An arginine on one helix of the target, a GntR family transcriptional regulator from Bacteroidales, offers a binder both a positive charge and a long flank to lie against. Nearby, another helix presents methionine, alanines and acidic residues. A 92-residue minibinder meets this surface with its second and third helices.

Target sequence: MQFDTNKAIYLQIADHIMDRIMDGTFSADQRVPSVRELAAEMEVNPNTTVRSYEWLEQRGIIFNRRGCGYFVAANGHEIVSGMRRAEFYADELPRFFERIRALGWTTMELASEYENFLKQ

Starting binder: DEELQEALEELLAEAKVDVAQYVVKLKKEGKDPPSSEVYDYAFAKFQKRLKKLVKELKKKGMSKEEIKEMKQKQFIKFYEEAARAYRRAMKQ

Predicted complex (target, then binder):
């Protein structure tokens, strides 16, 4: 069991699927694991996986094909990317900038560090 | 269509208000939830309103494919606007 106690299990299962979309494991129109397969893989109640897939489907990230299972939506990656960017912008970026300002970094130092990171 | 574009902009404007009001409410309760919980709250309301608009668009003859593409674009725009509303509200 790999779940954080501070977040609902069904959201962590949804995060797992979204991570696989972002890293390319699941591509547009590709079948994702069935509710039963994912529940067994993650060692959770199938009802929790159903809730995760409903949450993802409601947001247009995956869709059901009758008799075939669930698939990544054509724009699923773009929607997940937008969600992850929204969270980063709202939660992490202001905290990061507060720390950078407190340390006395210049904008040139910040840009240089990021450019060096991109060369790796 | 100007009427459609205005309706879509109104949905986004209402979503931004929902975000701001919910942040204010949670701050008064002494809570500091992650932005994703605020987005989930506002998205549920946004989707409910969008669903009503979709029913009207179907009656006017908009195809299933056009509606699907419009909805996906609106979901992306929702998160962009919600994040801006969240940061603004958290500063106040």
């Amino acid at each position: 069991m790999q779940f954080d106690t501070n977040k609902a299990i069904y959201l962590q299962i949804a995060d797992h699927i979204m991570d696989r979309i972002m890293d390319g494991t699941f591509s547009a129109d590709q079948r994702v694991p069935s509710v039963r397969e994912l529940a067994a893989e993650m060692e959770v109640n199938p009802n929790t996986t159903v809730r995760s897939y409903e949450w993802l489907e409601q947001r247009g990230i995956i869709f059901n094909r009758r008799g075939c299972g669930y698939f990544v939506a054509a724009n699923g990656h773009e929607i997940v990317s937008g969600m992850r960017r929204a969270e980063f912008y709202a939660d992490e970026l202001p905290r990061f900038f507060e720390r950078i300002r407190a340390l006395g970094w210049t904008t040139m130092e910040l840009a240089s560090e990021y450019e060096n990171f991109l060369k790796q | 269509d100007e009427e459609l574009q205005e309706a879509l902009e109104e949905l986004l404007a209402e979503a931004k208000v929902d975000v701001a009001q919910y942040v204010v409410k949670l701050k008064k309760e002494g809570k500091d939830p992650p932005s994703s919980e605020v987005y989930d709250y506002a998205f549920a309301k946004f989707q409910k309103r969008l669903k009503k608009l979709v029913k009207e668009l179907k009656k006017k003859g908009m195809s299933k494919e056009e509606i699907k593409e419009m909805k996906q674009k609106q979901f992306i725009k929702f998160y962009e606007e919600a994040a801006r509303a969240y940061r603004r509200a958290m500063k106040q």

The structures and binding outcomes here are all computer predictions, not measurements. Each round makes one or two swaps in the template, the best binder so far.

## Round 1: A44Q

Compared with the template, the A44Q variant is predicted to bind worse. Ala44, on binder helix 2, has no steady target contact, and glutamine only grazes the target's Gln58. Meanwhile, packing against the target's Glu87 and Ile79 is lost elsewhere, so the added reach seems to buy little.

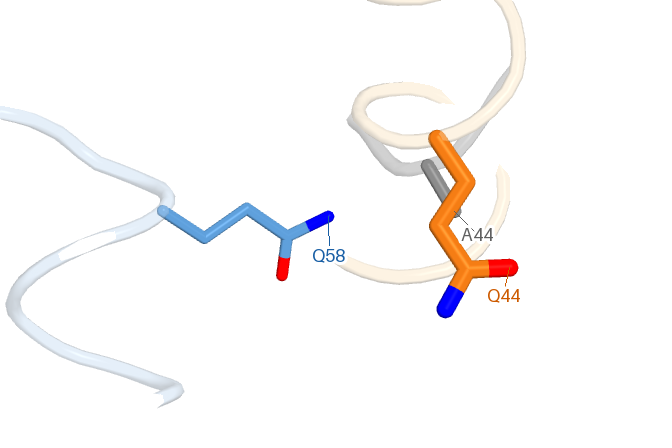
A44Q beside target Gln58, with the old side chain gray, the new one orange and target residues blue. Throughout, dashed lines are the polar contacts of just the one model drawn; the discussion ignores those that don't recur across predictions.

## Round 2: Y39F

One would expect the Y39F variant to bind more tightly than the template. On helix 2, Tyr39 lies against the target's Ala86 and Glu87 and hydrogen-bonds to that alanine's backbone. Phenylalanine keeps the packing without the bond, suggesting that the hydroxyl does not repay the cost of shedding its water. Y39F enters the template.

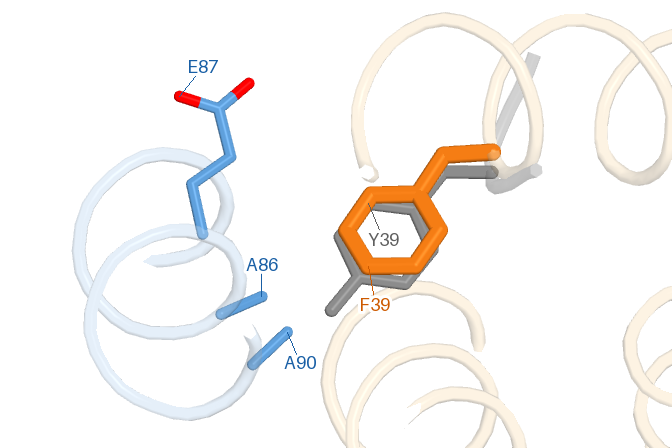
Y39F with target Ala86, Glu87 and Ala90.

## Round 3: Y79T

With Y79T, predicted affinity decreases. In the current template, Tyr79 on helix 3 rests on the target's Met83 and hydrogen-bonds to its Arg59. Threonine loses the bond and only brushes target Gly82, Met83 and Ala86. It is probably too short to fill the space.

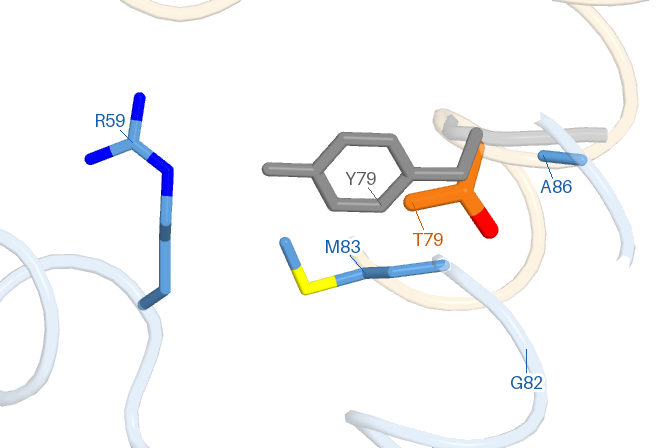
Y79T with target Arg59, Gly82, Met83 and Ala86.

## Round 4: F75Y and A83H

Together, F75Y and A83H on helix 3 are computed to be unfavorable. Tyr75 lies on the target's Arg59 as phenylalanine does, while His83 extends alanine's contact with target Ala86 to Tyr89. However, the binder's Tyr79 loses its bond to Arg59, and its Arg87 stops packing on Tyr89. Crowding is plausible, but neither swap can be blamed individually.

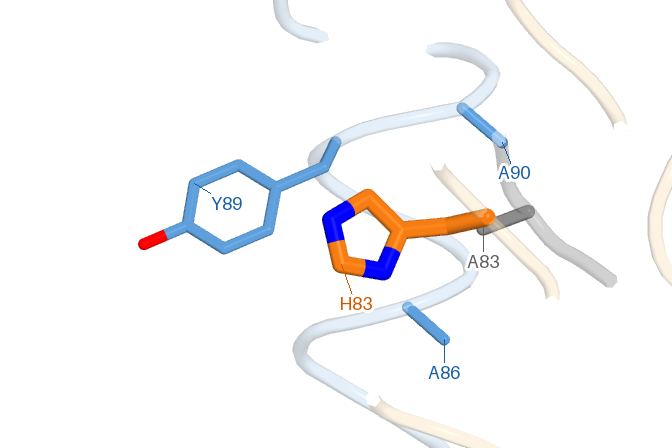
A83H with target Ala86, Tyr89 and Ala90.

## Round 5: Q47N

Set against the template, the Q47N variant has better predicted binding. Gln47, on helix 2, hydrogen-bonds to the backbone of target Gln58, whereas asparagine, one carbon shorter, scarcely reaches that residue. The contacts do not explain the gain. Q47N is carried forward.

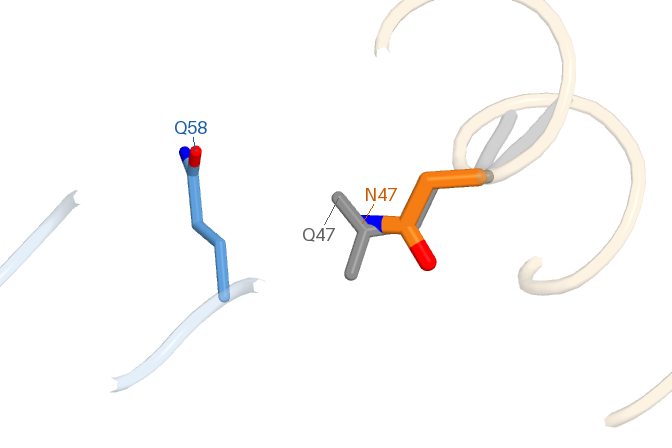
Q47N beside target Gln58.

## Round 6: F39A and D40E

The variant with F39A and D40E is expected to bind about as tightly as the template. Alanine gives up the ring's packing on target Ala86 and Glu87. Next door, Glu40 keeps aspartate's salt bridge to target Arg59 and adds packing and a hydrogen bond with target Trp55. Gain may offset loss, though the pairing leaves that uncertain. Neither swap is kept.

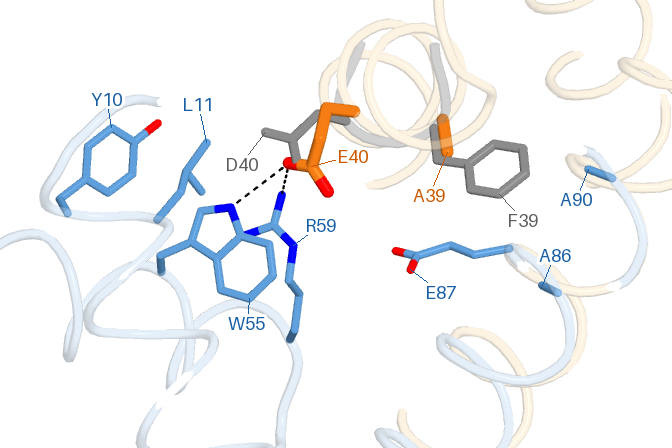
F39A and D40E with target Trp55, Arg59, Ala86, Glu87 and neighbors.

## Round 7: F39Q

As a result of F39Q, modelled affinity falls. Glutamine makes only glancing contact with the target's Ala86 and Glu87, where phenylalanine sits snugly. A flexible amide seems a poor substitute for a flat, nonpolar face.

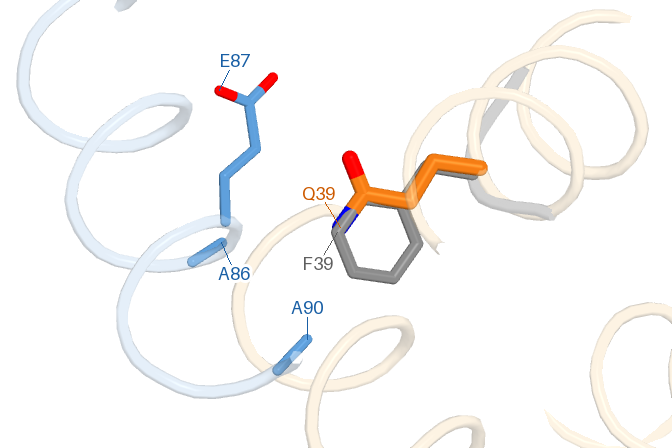
F39Q with target Ala86, Glu87 and Ala90.

## Round 8: F39K

F39K is predicted to be strongly unfavorable. Lysine could in principle pair with the target's Glu87, but it hardly meets that residue and loses the ring's contact with target Ala86. The binder apparently trades packing for a charge with no partner.

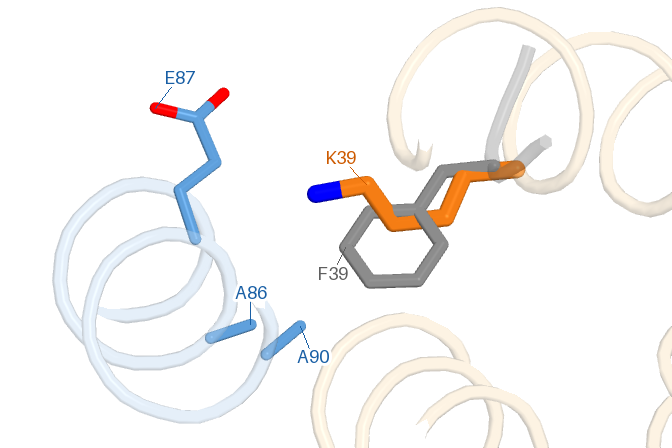
F39K with target Ala86, Glu87 and Ala90.

## Round 9: F43A

Beside the template, the F43A variant is predicted to bind far worse. Phe43, on helix 2, covers the target's Gln58 and Arg59, whose side chains have carbon stretches that can support a ring. Alanine retains just a trace of contact with Arg59, probably leaving that surface poorly covered.

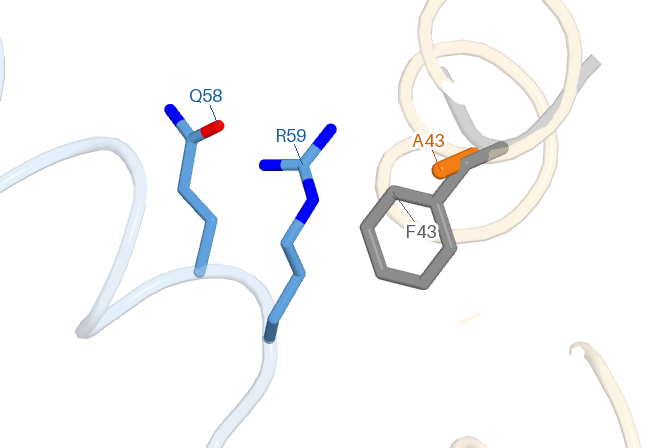
F43A with target Gln58 and Arg59.

## Round 10: F39R

One would expect weaker binding from the F39R variant. Arginine forms a salt bridge with target Glu87, but the ring's packing disappears, as does the bond from binder Tyr79 to target Arg59. Even a paired charge seems insufficient compensation.

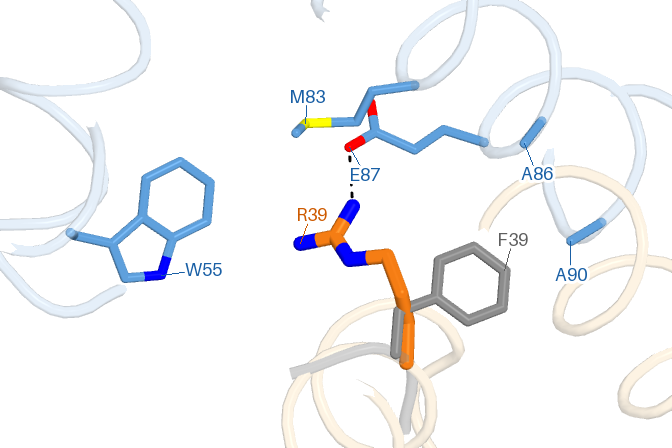
F39R with target Trp55, Met83, Ala86, Glu87 and Ala90.

## Round 11: F43Y and Y79F

With F43Y and Y79F, computed affinity drops sharply. Tyr43 keeps its packing and adds a hydrogen bond to the backbone of target Gln58. Phe79 stays on target Met83 but cannot bond to Arg59. One hydroxyl is gained and another removed, and either change, or both, could be responsible.

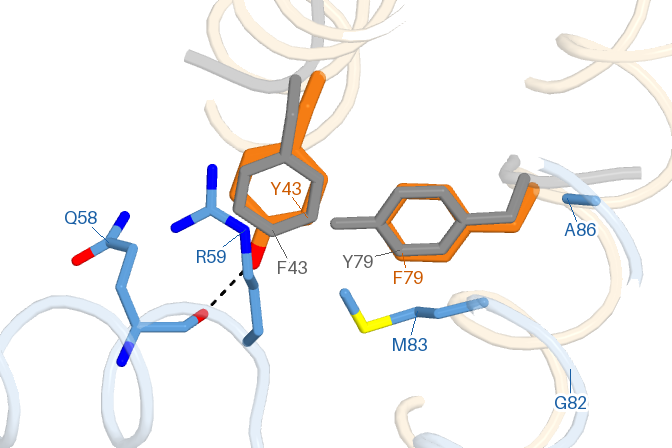
F43Y and Y79F with target Gln58, Arg59, Gly82, Met83 and Ala86.

## Round 12: F43Q

The predicted effect of F43Q is unfavorable. Glutamine still lies against target Arg59 but loses the ring's contact with Gln58. The penalty is smaller than with alanine, consistent with a longer side chain preserving part of the cover.

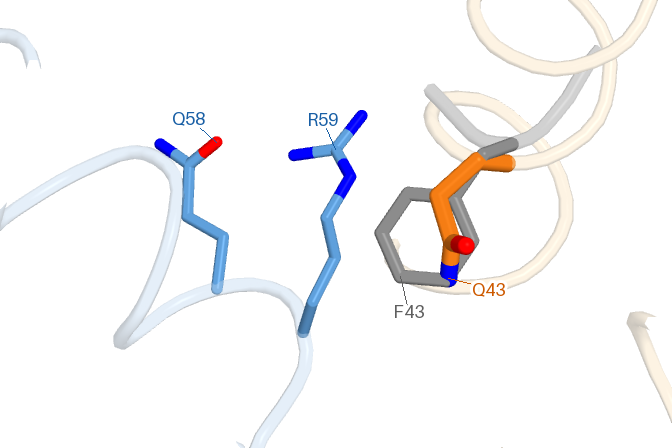
F43Q with target Gln58 and Arg59.

## Round 13: D40E and A83V

Against the template, the variant with D40E and A83V has far worse predicted binding. Glu40 retains the salt bridge to target Arg59 and touches Trp55. Val83 reaches beyond target Ala86 to Tyr89 and Ala90, while binder Arg87 loses its packing on target Tyr89 and Pro94, and binder Tyr79 its bond to Arg59. This echoes round 4 and hints at crowding around binder position 83, though neither round isolates it.

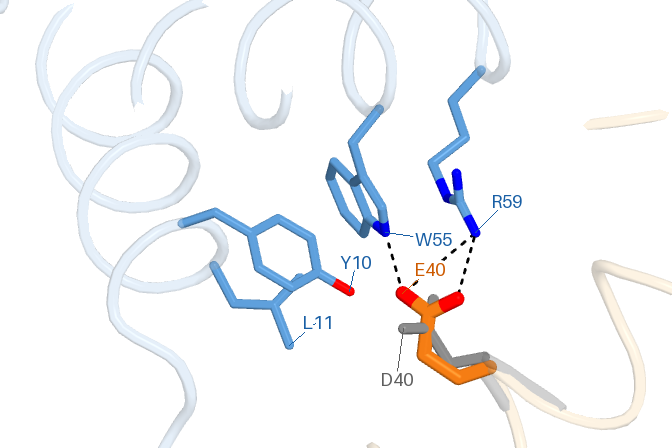
D40E with target Tyr10, Leu11, Trp55 and Arg59.

## Round 14: D40Y

The D40Y variant is expected to hold the target more weakly. Tyrosine leans on target Trp55 but forfeits aspartate's salt bridge to Arg59, which also loses its bond from binder Tyr79. A negative charge appears more useful here than a ring.

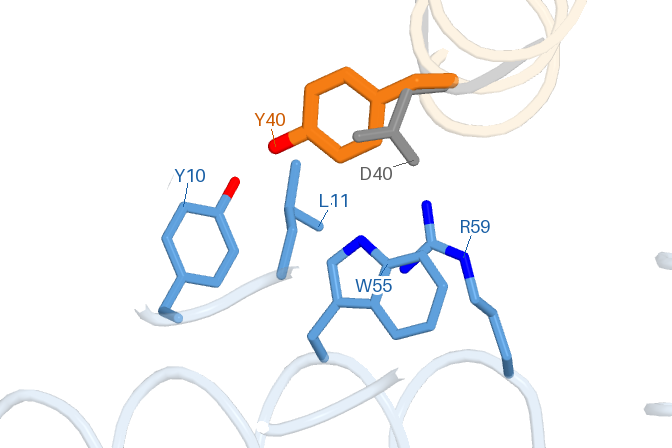
D40Y with target Tyr10, Leu11, Trp55 and Arg59.

## Round 15: Y79T

When Y79T is made in the template that now carries Asn47, predicted affinity again decreases. Threonine loses tyrosine's bond to target Arg59 and merely skims Gly82, Met83 and Ala86. Binder Phe75 picks up contacts with target Ile79 and Met83, apparently without making up the loss.

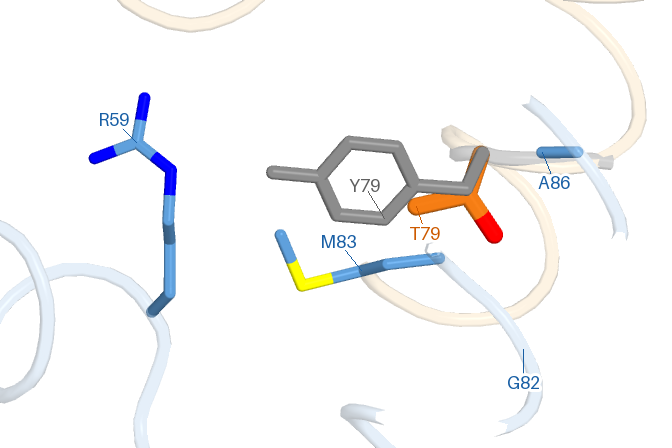
Y79T with target Arg59, Gly82, Met83 and Ala86.

## Round 16: F39H

F39H is computed to be highly unfavorable. Histidine loses phenylalanine's packing on target Ala86 and Glu87 and just grazes Ala90. Binder Ser35 also loses a hydrogen bond to target Asp91. A smaller, polar ring seems ill suited to this patch.

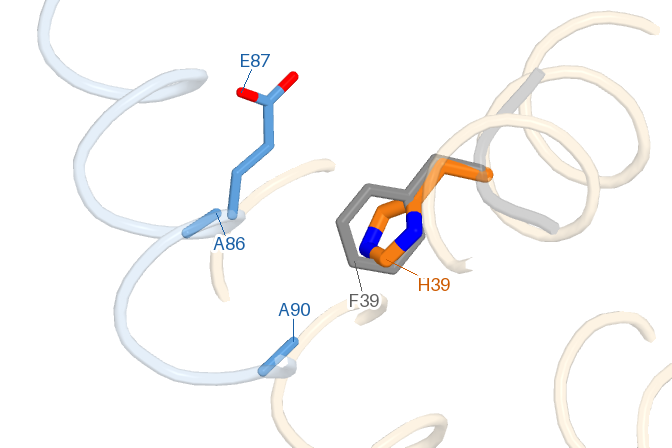
F39H with target Ala86, Glu87 and Ala90.

## Round 17: Y79W

The Y79W variant and the template are about equivalent in predicted binding. Tryptophan gives up tyrosine's bond to target Arg59 but covers both Met83 and Ala86 of the target. Broader packing may compensate, suggesting that the bond is replaceable. The template keeps Tyr79.

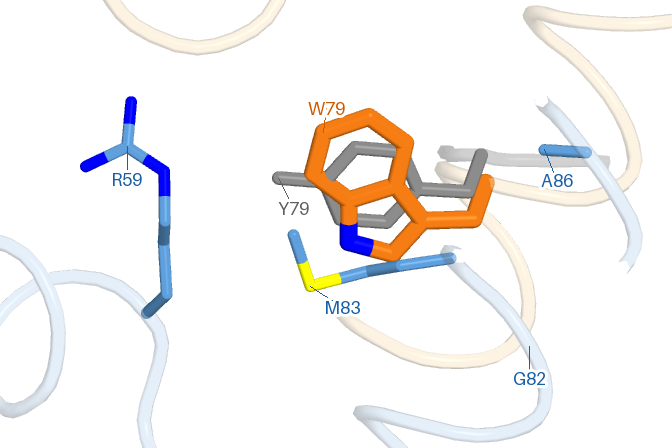
Y79W with target Arg59, Gly82, Met83 and Ala86.

## Round 18: D32E and Y86D

One would expect the variant with D32E and Y86D to bind more tightly than the template. Binder position 32, in a loop, has no steady target contact before or after. On helix 3, Asp86 keeps tyrosine's packing on target Ala90 but replaces a hydrogen bond to Asp91 with a nearby like charge, normally a liability. Binder Ser35 gains a backbone hydrogen bond to Asp91, but so it does in some weaker variants. The contacts leave the improvement unexplained, and neither swap can be credited alone. Both are kept.

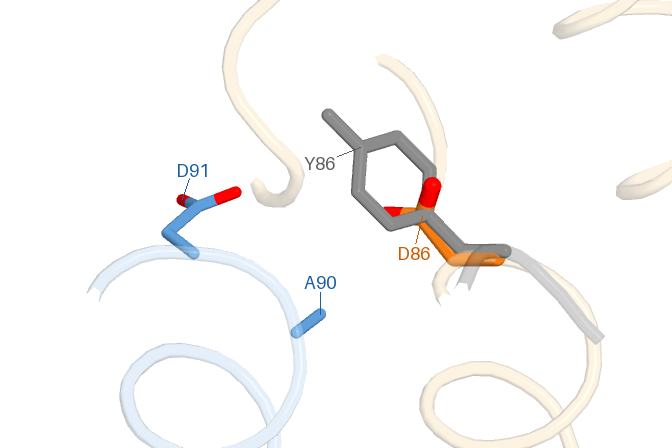
Y86D with target Ala90 and Asp91.

## What the target favors

The best design carries D32E, Y39F, Q47N and Y86D, and is predicted to bind far better than the starting binder.

Final binder: DEELQEALEELLAEAKVDVAQYVVKLKKEGKEPPSSEVFDYAFAKFNKRLKKLVKELKKKGMSKEEIKEMKQKQFIKFYEEAARADRRAMKQ

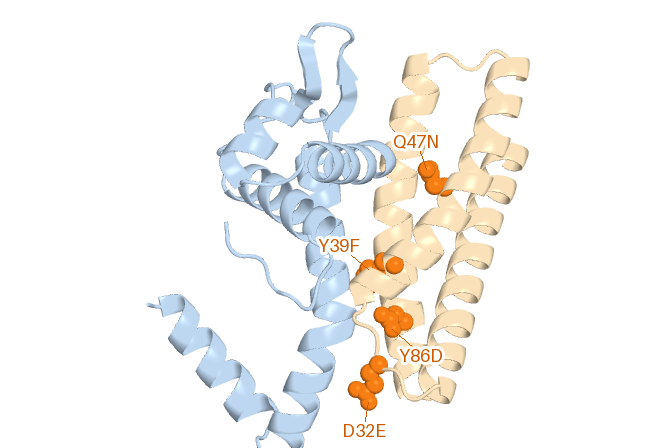
The final complex, with the target pale blue, the binder pale orange and side chains that differ from the start as orange spheres.

The predictions favor surrounding the target's Arg59 with an acid at binder position 40, phenylalanine at 43 and a large aromatic at 79, where tyrosine or tryptophan also covers target Met83. At binder position 39 they favor phenylalanine against target Ala86 and Glu87, and at 47, asparagine over glutamine. The binder's Ser35, Gln72, Phe75, Ile76 and Arg87 complete the modelled interface, though none is tested alone.

The predictions discourage polar or positively charged side chains at binder position 39, glutamine at 44, loss of the rings at 43 and 79, and trading the acid at 40 for tyrosine. More tentatively, they favor keeping binder position 83 small. Across these rounds, well-placed rings are a better guide to predicted binding than added hydrogen bonds.